Designing an antibody against a response regulator

Target, an alphaproteobacterial response regulator transcription factor, possibly a single domain: MFHQPLVAIIDDDHSLRDALAGLVRSLGYRTQLSPSADLYLPMMMQDRPDCIVTDIQMPGMDGITLKHWLDDHGHAIPLIMITSRTEENLLARARDAQPFCLLRKPFDADQLIACIDRALGVAGA

Starting antibody Fv: VH: EVQLVESGGGLVQPGGSLRLSCAASGFTFSNSLMHWVRQAPGKGLEWVASIYTSNGYTSYADSVKGRFTISADTSKNTAYLQMNSLRAEDTAVYYCARVRFSVTENELVISLAYWGQGTLVTVSS VL: DIQMTQSPSSLSASVGDRVTITCRASQSISNLLAWYQQKPGKAPKLLIYSASNLESGVPSRFSGSRSGTDFTLTISSLQPEDFATYYCQQYYDLPWTFGQGTKVEIK

Structure prediction before any mutation:
Amino acid sequence: MFHQPLVAIIDDDHSLRDALAGLVRSLGYRTQLSPSADLYLPMMMQDRPDCIVTDIQMPGMDGITLKHWLDDHGHAIPLIMITSRTEENLLARARDAQPFCLLRKPFDADQLIACIDRALGVAGA
Amino acid sequence: EVQLVESGGGLVQPGGSLRLSCAASGFTFSNSLMHWVRQAPGKGLEWVASIYTSNGYTSYADSVKGRFTISADTSKNTAYLQMNSLRAEDTAVYYCARVRFSVTENELVISLAYWGQGTLVTVSS
Amino acid sequence: DIQMTQSPSSLSASVGDRVTITCRASQSISNLLAWYQQKPGKAPKLLIYSASNLESGVPSRFSGSRSGTDFTLTISSLQPEDFATYYCQQYYDLPWTFGQGTKVEIK
Repeated sequence: MFHQPLVAIIDDDHSLRDALAGLVRSLGYRTQLSPSADLYLPMMMQDRPDCIVTDIQMPGMDGITLKHWLDDHGHAIPLIMITSRTEENLLARARDAQPFCLLRKPFDADQLIACIDRALGVAGA
Repeated sequence: EVQLVESGGGLVQPGGSLRLSCAASGFTFSNSLMHWVRQAPGKGLEWVASIYTSNGYTSYADSVKGRFTISADTSKNTAYLQMNSLRAEDTAVYYCARVRFSVTENELVISLAYWGQGTLVTVSS
Repeated sequence: DIQMTQSPSSLSASVGDRVTITCRASQSISNLLAWYQQKPGKAPKLLIYSASNLESGVPSRFSGSRSGTDFTLTISSLQPEDFATYYCQQYYDLPWTFGQGTKVEIK
């Protein structure tokens, strides 16, 4: 790979979004940040990410709807969903969207990092 | 039980070289952010270098760039700091540290929560 | 690089006193700031992360707060075991940087 991977982070929680961005940059990756899927889509069209990390529950377009939108428009970008919700109906909808990873809080500290590396095609050194 | 054990410190002449080791246990080393932080006698803490063990991405403080090299051997669960062209101002206790990462509800915790006991490097004629 | 300016460099206090230590970041770092306690001959110990969140096992007399780029560590009632050096550290971006430290001494 001759370019630095780009990871999009979509979360309406400003503090969590900034913390995730700091972590991802520490791994050697670039970041795109957005508070919502609606605001994110124009950014994606200008600079396509290699991976998307999104919260499921957000104002406007939620993370599940975003996954379907990407599929419907032919964007094969790995998408990782994060949620604190435990409702089985919501989780079933999330699984049916076939995200690259689905992480329920609280989760193993290394699970998100492993999902990102797998989505980017990074083999462990 | 996360454990970090530094070794390899000692007395070295200016211009000399020394390699520090940080033996790690109690966590998955193969996808970890590992850091070296130093503290000169009677002085404050200074971040020196970091490595993300999964992809080999490294970063260095300006004060050590070109002279120090951080590396990791995942088969031995060990991080290294190769120190070349040592100067008197490199005299310090060198700590190995690991980032703690976890996601709860709407909060991402990232910090240098795990520290070794340090190894002393003295650069003197 | 992000500079962390910590004050005071030292202070003297009595058991029971309220102690306040400040750090200022040279740019916005969101809430990505940690506070550490260090006793002589020991590795630093994490007290506070994300500016205001108390690490597990840390006494509730420690608290942290943020106002813009200004960060404060407060010890509401100083205890004998709190005489130590305290450091702030930003983890917004590499290189990670520390304040120069504040030594809290018994009066």

The site spans the target's helical residues His14 to Leu27, helical Ala109 to Asp117, and nearby loops, including Lys105 to Asp108. Antibody residues are marked HC (heavy chain) or LC (light chain) and numbered sequentially along each chain; unmarked residues are the target's. All structures and binding effects here are computational predictions, not measurements.

1. Computationally, the mutant with phenylalanine in place of HC Ser102, threonine in place of HC Val103 and leucine in place of LC Tyr91 binds better than the start, becoming the working design. In CDR-H3, HC Phe102 grazes Phe107 and Ala109, while HC Thr103 trades contact with Lys105 for hydrogen bonds to the Phe107 backbone. LC 91 makes no lasting contact either way.

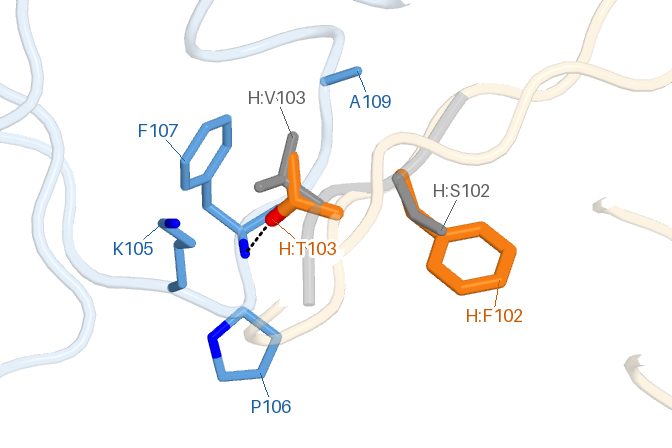
HC Val103 to threonine and HC Ser102 to phenylalanine near Lys105, Phe107 and Ala109, with old side chains gray, new ones orange and target residues blue. The close-ups each come from a single predicted structure, whose polar contacts are dashed; the description keeps to bonds found in a majority of the models.

2. With the working design as baseline, glycine in place of both HC Asn55 and HC Leu108 lowers predicted affinity. The asparagine's hydrogen bonds to Tyr29 and the Leu27 backbone vanish, as does the leucine's packing against Ala19, Leu20 and Leu23. The pose shifts, plausibly because two anchors go at once.

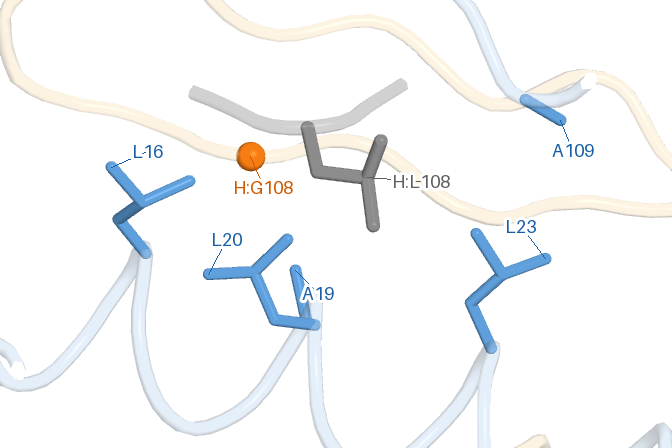
HC Leu108 to glycine, with Ala19, Leu20 and Leu23.

3. With leucine in place of HC Tyr57, aspartate in place of HC Thr103 and isoleucine in place of LC Leu32, the modelled binder falls far short of the working design. The original residues touched Ser26 to Gly28, Phe107 and Ala19, respectively. The mutant cannot be placed reliably, so its contacts offer no explanation.

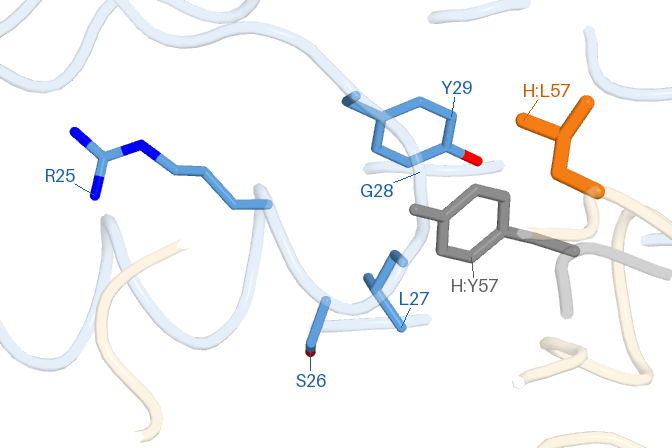
HC Tyr57 to leucine, with Ser26, Leu27 and Gly28.

4. The mutant with asparagine in place of LC Ser30 is computed to bind comparably to the working design, which stays. This CDR-L1 serine only brushed Ser15, whereas asparagine hydrogen-bonds to Asp18. An added hydrogen bond need not help, perhaps because it displaces one to water.

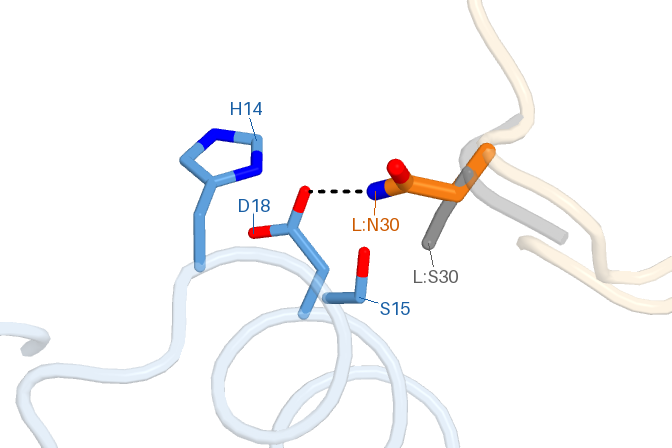
LC Ser30 to asparagine, with Ser15 and Asp18.

5. Alanine in place of HC Ser54, with glutamine in place of LC Leu32, keeps predicted affinity at baseline, and neither is retained. Alanine gives up a hydrogen bond to Asp117, while glutamine rests against Ala19 as leucine did. Both positions seem tolerant, unless the effects cancel.

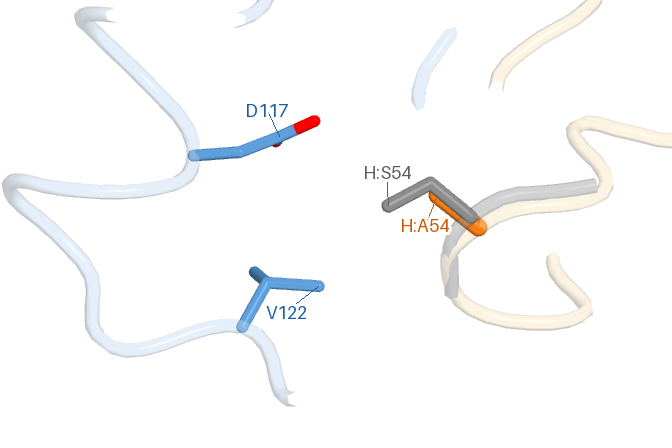
HC Ser54 to alanine, with Asp117 and Val122.

6. With valine in place of HC Thr103, the binder is predicted to outbind the working design and replaces it. This reversion keeps the backbone pairing with Phe107 and regains Lys105, while HC Phe102 reaches Asp108. Nonpolar packing apparently suits this spot better than a hydroxyl, so the first mutant's gain probably came from its other mutations.

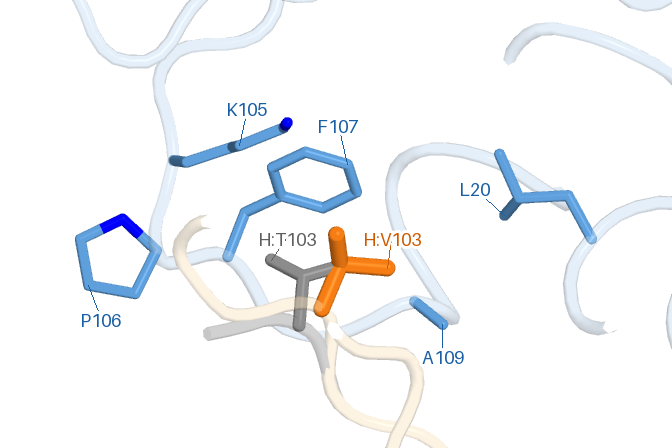
HC Thr103 to valine, with Lys105 and Phe107.

7. Computationally, leucine in place of both HC Phe101 and LC Tyr92 binds better than the working design, and both carry forward. HC Leu101 loses Ile113 but keeps Leu23 and Ala109, including the backbone hydrogen bond to Ala109. LC 92 remains peripheral, and HC Leu33 gains contact with Leu27. Smaller side chains may let the surfaces settle together.

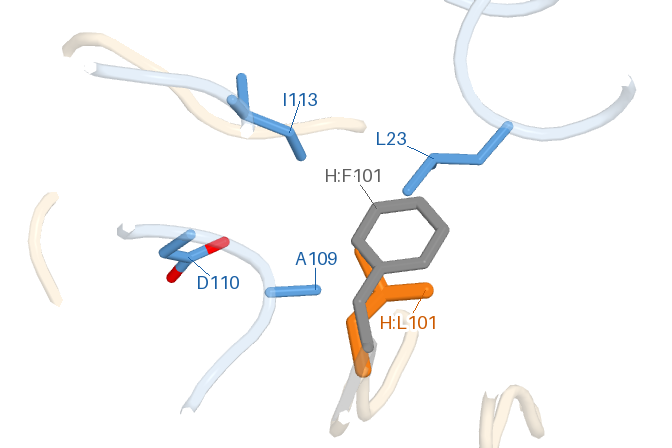
HC Phe101 to leucine, with Leu23, Ala109 and Ile113.

8. Against the working design, aspartate in place of HC Ser54 with proline in place of HC Asn55 lowers predicted affinity. CDR-H2 loses these residues' hydrogen bonds to Asp117, Leu27 and Tyr29, and HC Tyr57 leaves Ser26 to Gly28. Proline may distort the loop, and aspartate may repel Asp117.

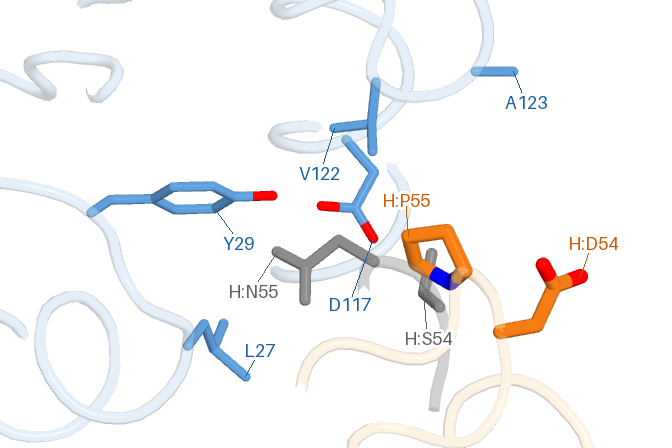
HC Asn55 to proline and HC Ser54 to aspartate, with Leu27, Tyr29 and Asp117.

9. With valine in place of HC Leu33 and leucine in place of both HC Arg98 and HC Glu105, the modelled binder badly underperforms the working design. HC Leu105 keeps the backbone hydrogen bond to Lys105 and adds packing there and at Ser84. However, HC Val33 scarcely reaches Leu27, and HC Arg98's salt bridge to Asp110 disappears, losses that probably outweigh the addition.

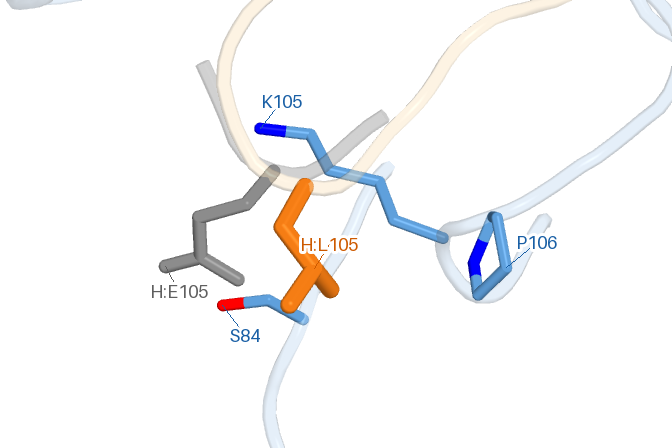
HC Glu105 to leucine, with Ser84 and Lys105.

10. The mutant with serine in place of HC Leu33, aspartate in place of HC Leu101 and leucine in place of HC Glu107 is computed to bind far worse than the working design. Serine loses Leu27. Aspartate keeps Ala109 but loses Leu23 and puts negative charge near Asp110, probably a costly exchange. HC 107 only skims Leu16 either way.

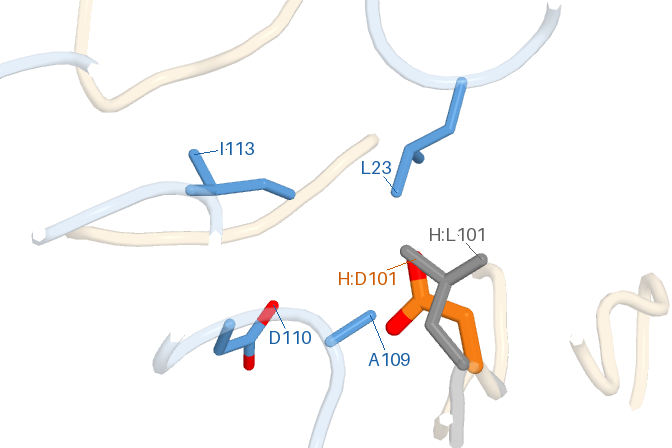
HC Leu101 to aspartate, with Leu23, Ala109 and Asp110.

11. Leucine in place of HC Phe102, with alanine in place of LC Leu94, lowers predicted affinity relative to the working design. The ring covered Pro106, Phe107 and Asp108, whereas leucine reaches only Phe107. Alanine loses Ser26, although LC Trp96 now meets it. Reduced surface coverage is a likely cause.

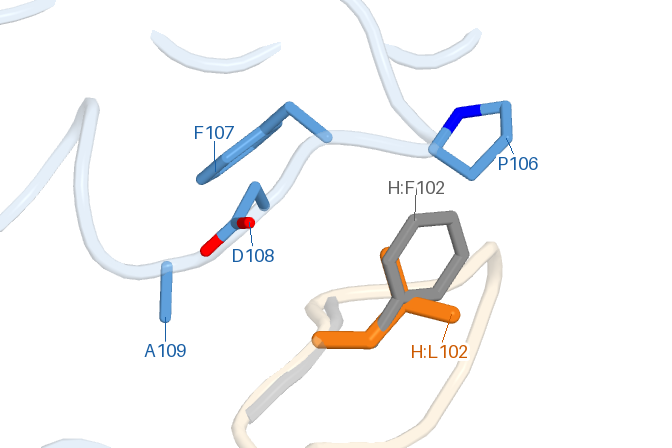
HC Phe102 to leucine, with Pro106, Phe107 and Asp108.

12. With lysine in place of HC Ser54, tyrosine in place of LC Ser30 and isoleucine in place of LC Leu92, the binder is predicted to outbind the working design and succeeds it. Lysine exchanges the Asp117 hydrogen bond for packing against Val122. Tyrosine replaces a hydrogen bond to Ser15 with one to Asp18 and lies across His14, Ser15 and Asp18. LC 92 keeps its light contacts, so the two longer side chains plausibly supply the gain.

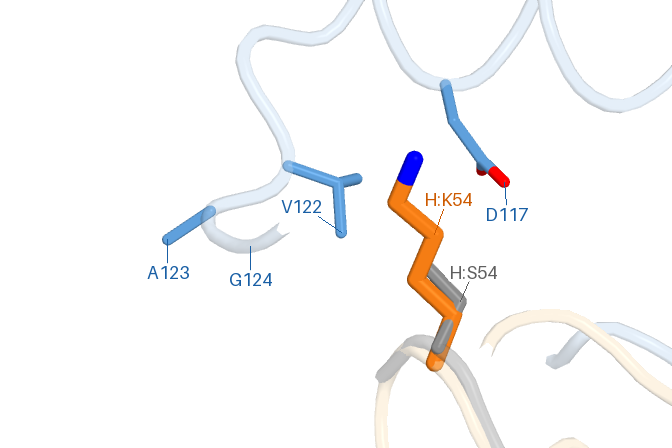
HC Ser54 to lysine, with Asp117 and Val122.

13. Computationally, arginine in place of HC Tyr57 with serine in place of LC Tyr30 binds far worse than the working design. Arginine keeps Leu27 and Gly28 and hydrogen-bonds to the Gly28 backbone, but loses Ser26. Serine merely brushes Ser15, and HC Lys54 leaves Val122. Either lost ring could account for the drop.

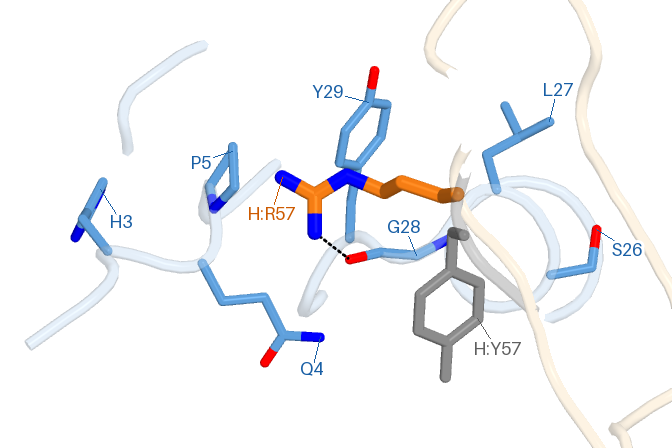
HC Tyr57 to arginine, with Ser26, Leu27 and Gly28.

14. Relative to the working design, aspartate in place of HC Tyr57 with threonine in place of LC Asp93 sharply lowers predicted affinity. Like arginine, aspartate bonds to the Gly28 backbone but misses Ser26. Threonine forfeits the salt bridge to Arg25. Every replacement of HC Tyr57 accompanies a large loss, suggesting the ring matters, though none is tested alone.

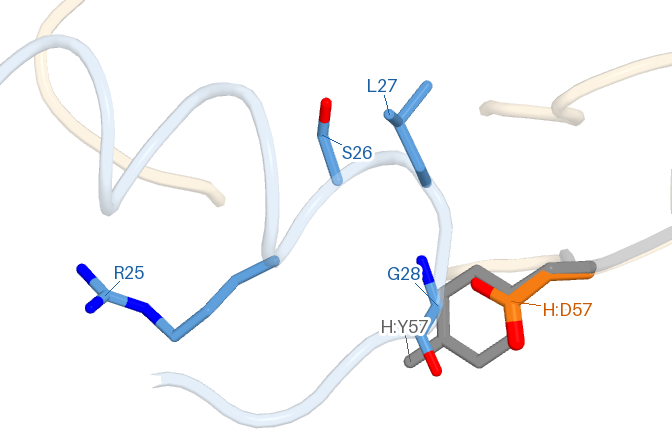
HC Tyr57 to aspartate, with Ser26, Leu27 and Gly28.

15. With glutamate in place of HC Val109 and tyrosine in place of LC Trp96, the modelled binder outbinds the working design, and both are kept. Neither original residue touched the target steadily; glutamate does not either, and tyrosine only grazes Ser26. These contacts do not explain the gain.

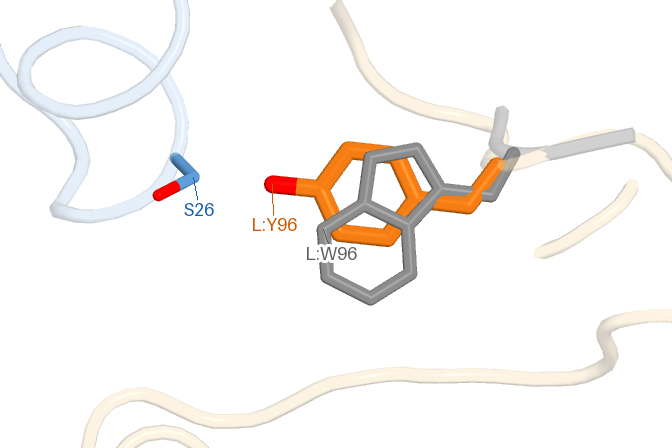
LC Trp96 to tyrosine, with Ser26.

This mutant is the best overall, predicted to bind far better than the start, with a confidently modelled interface. It retains HC Lys54, Leu101, Phe102 and Glu109, and LC Tyr30, Leu91, Ile92 and Tyr96.

Final design: VH: EVQLVESGGGLVQPGGSLRLSCAASGFTFSNSLMHWVRQAPGKGLEWVASIYTKNGYTSYADSVKGRFTISADTSKNTAYLQMNSLRAEDTAVYYCARVRLFVTENELEISLAYWGQGTLVTVSS VL: DIQMTQSPSSLSASVGDRVTITCRASQSIYNLLAWYQQKPGKAPKLLIYSASNLESGVPSRFSGSRSGTDFTLTISSLQPEDFATYYCQQLIDLPYTFGQGTKVEIK

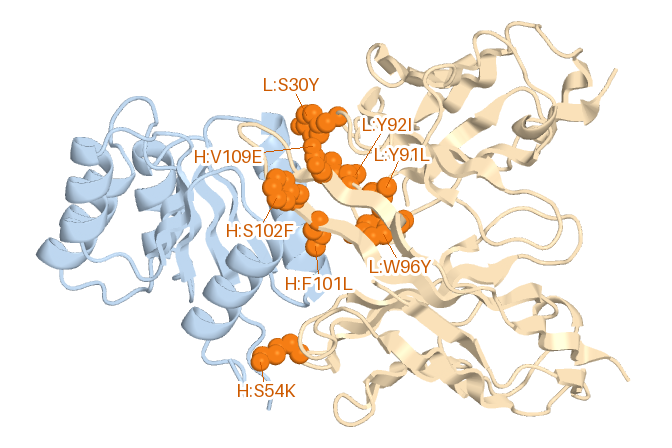
The final complex, target pale blue and binder pale orange, with side chains differing from the start as orange spheres.

The predictions favor nonpolar CDR-H3 side chains: leucines at HC 101 and 108 over Ala19, Leu23 and Ala109, phenylalanine at HC 102 along Pro106 to Asp108, and valine at HC 103, backbone-paired with Phe107. Around Leu27 they favor HC Leu33, Tyr52 and Tyr57, with HC Asn55 supplying hydrogen bonds. At the edges, they favor LC Tyr30 over His14 to Asp18, LC Leu94 at Ser26 and HC Lys54 at Val122. Salt bridges from HC Arg98 to Asp110 and LC Asp93 to Arg25 appear worth keeping.

They disfavor negative charge near Asp110 or Asp117, glycine or proline at HC 55, and shrinking HC 33, 102 or 108. Most of these preferences are inferred from combined mutations; only valine over threonine at HC 103 is an isolated gain.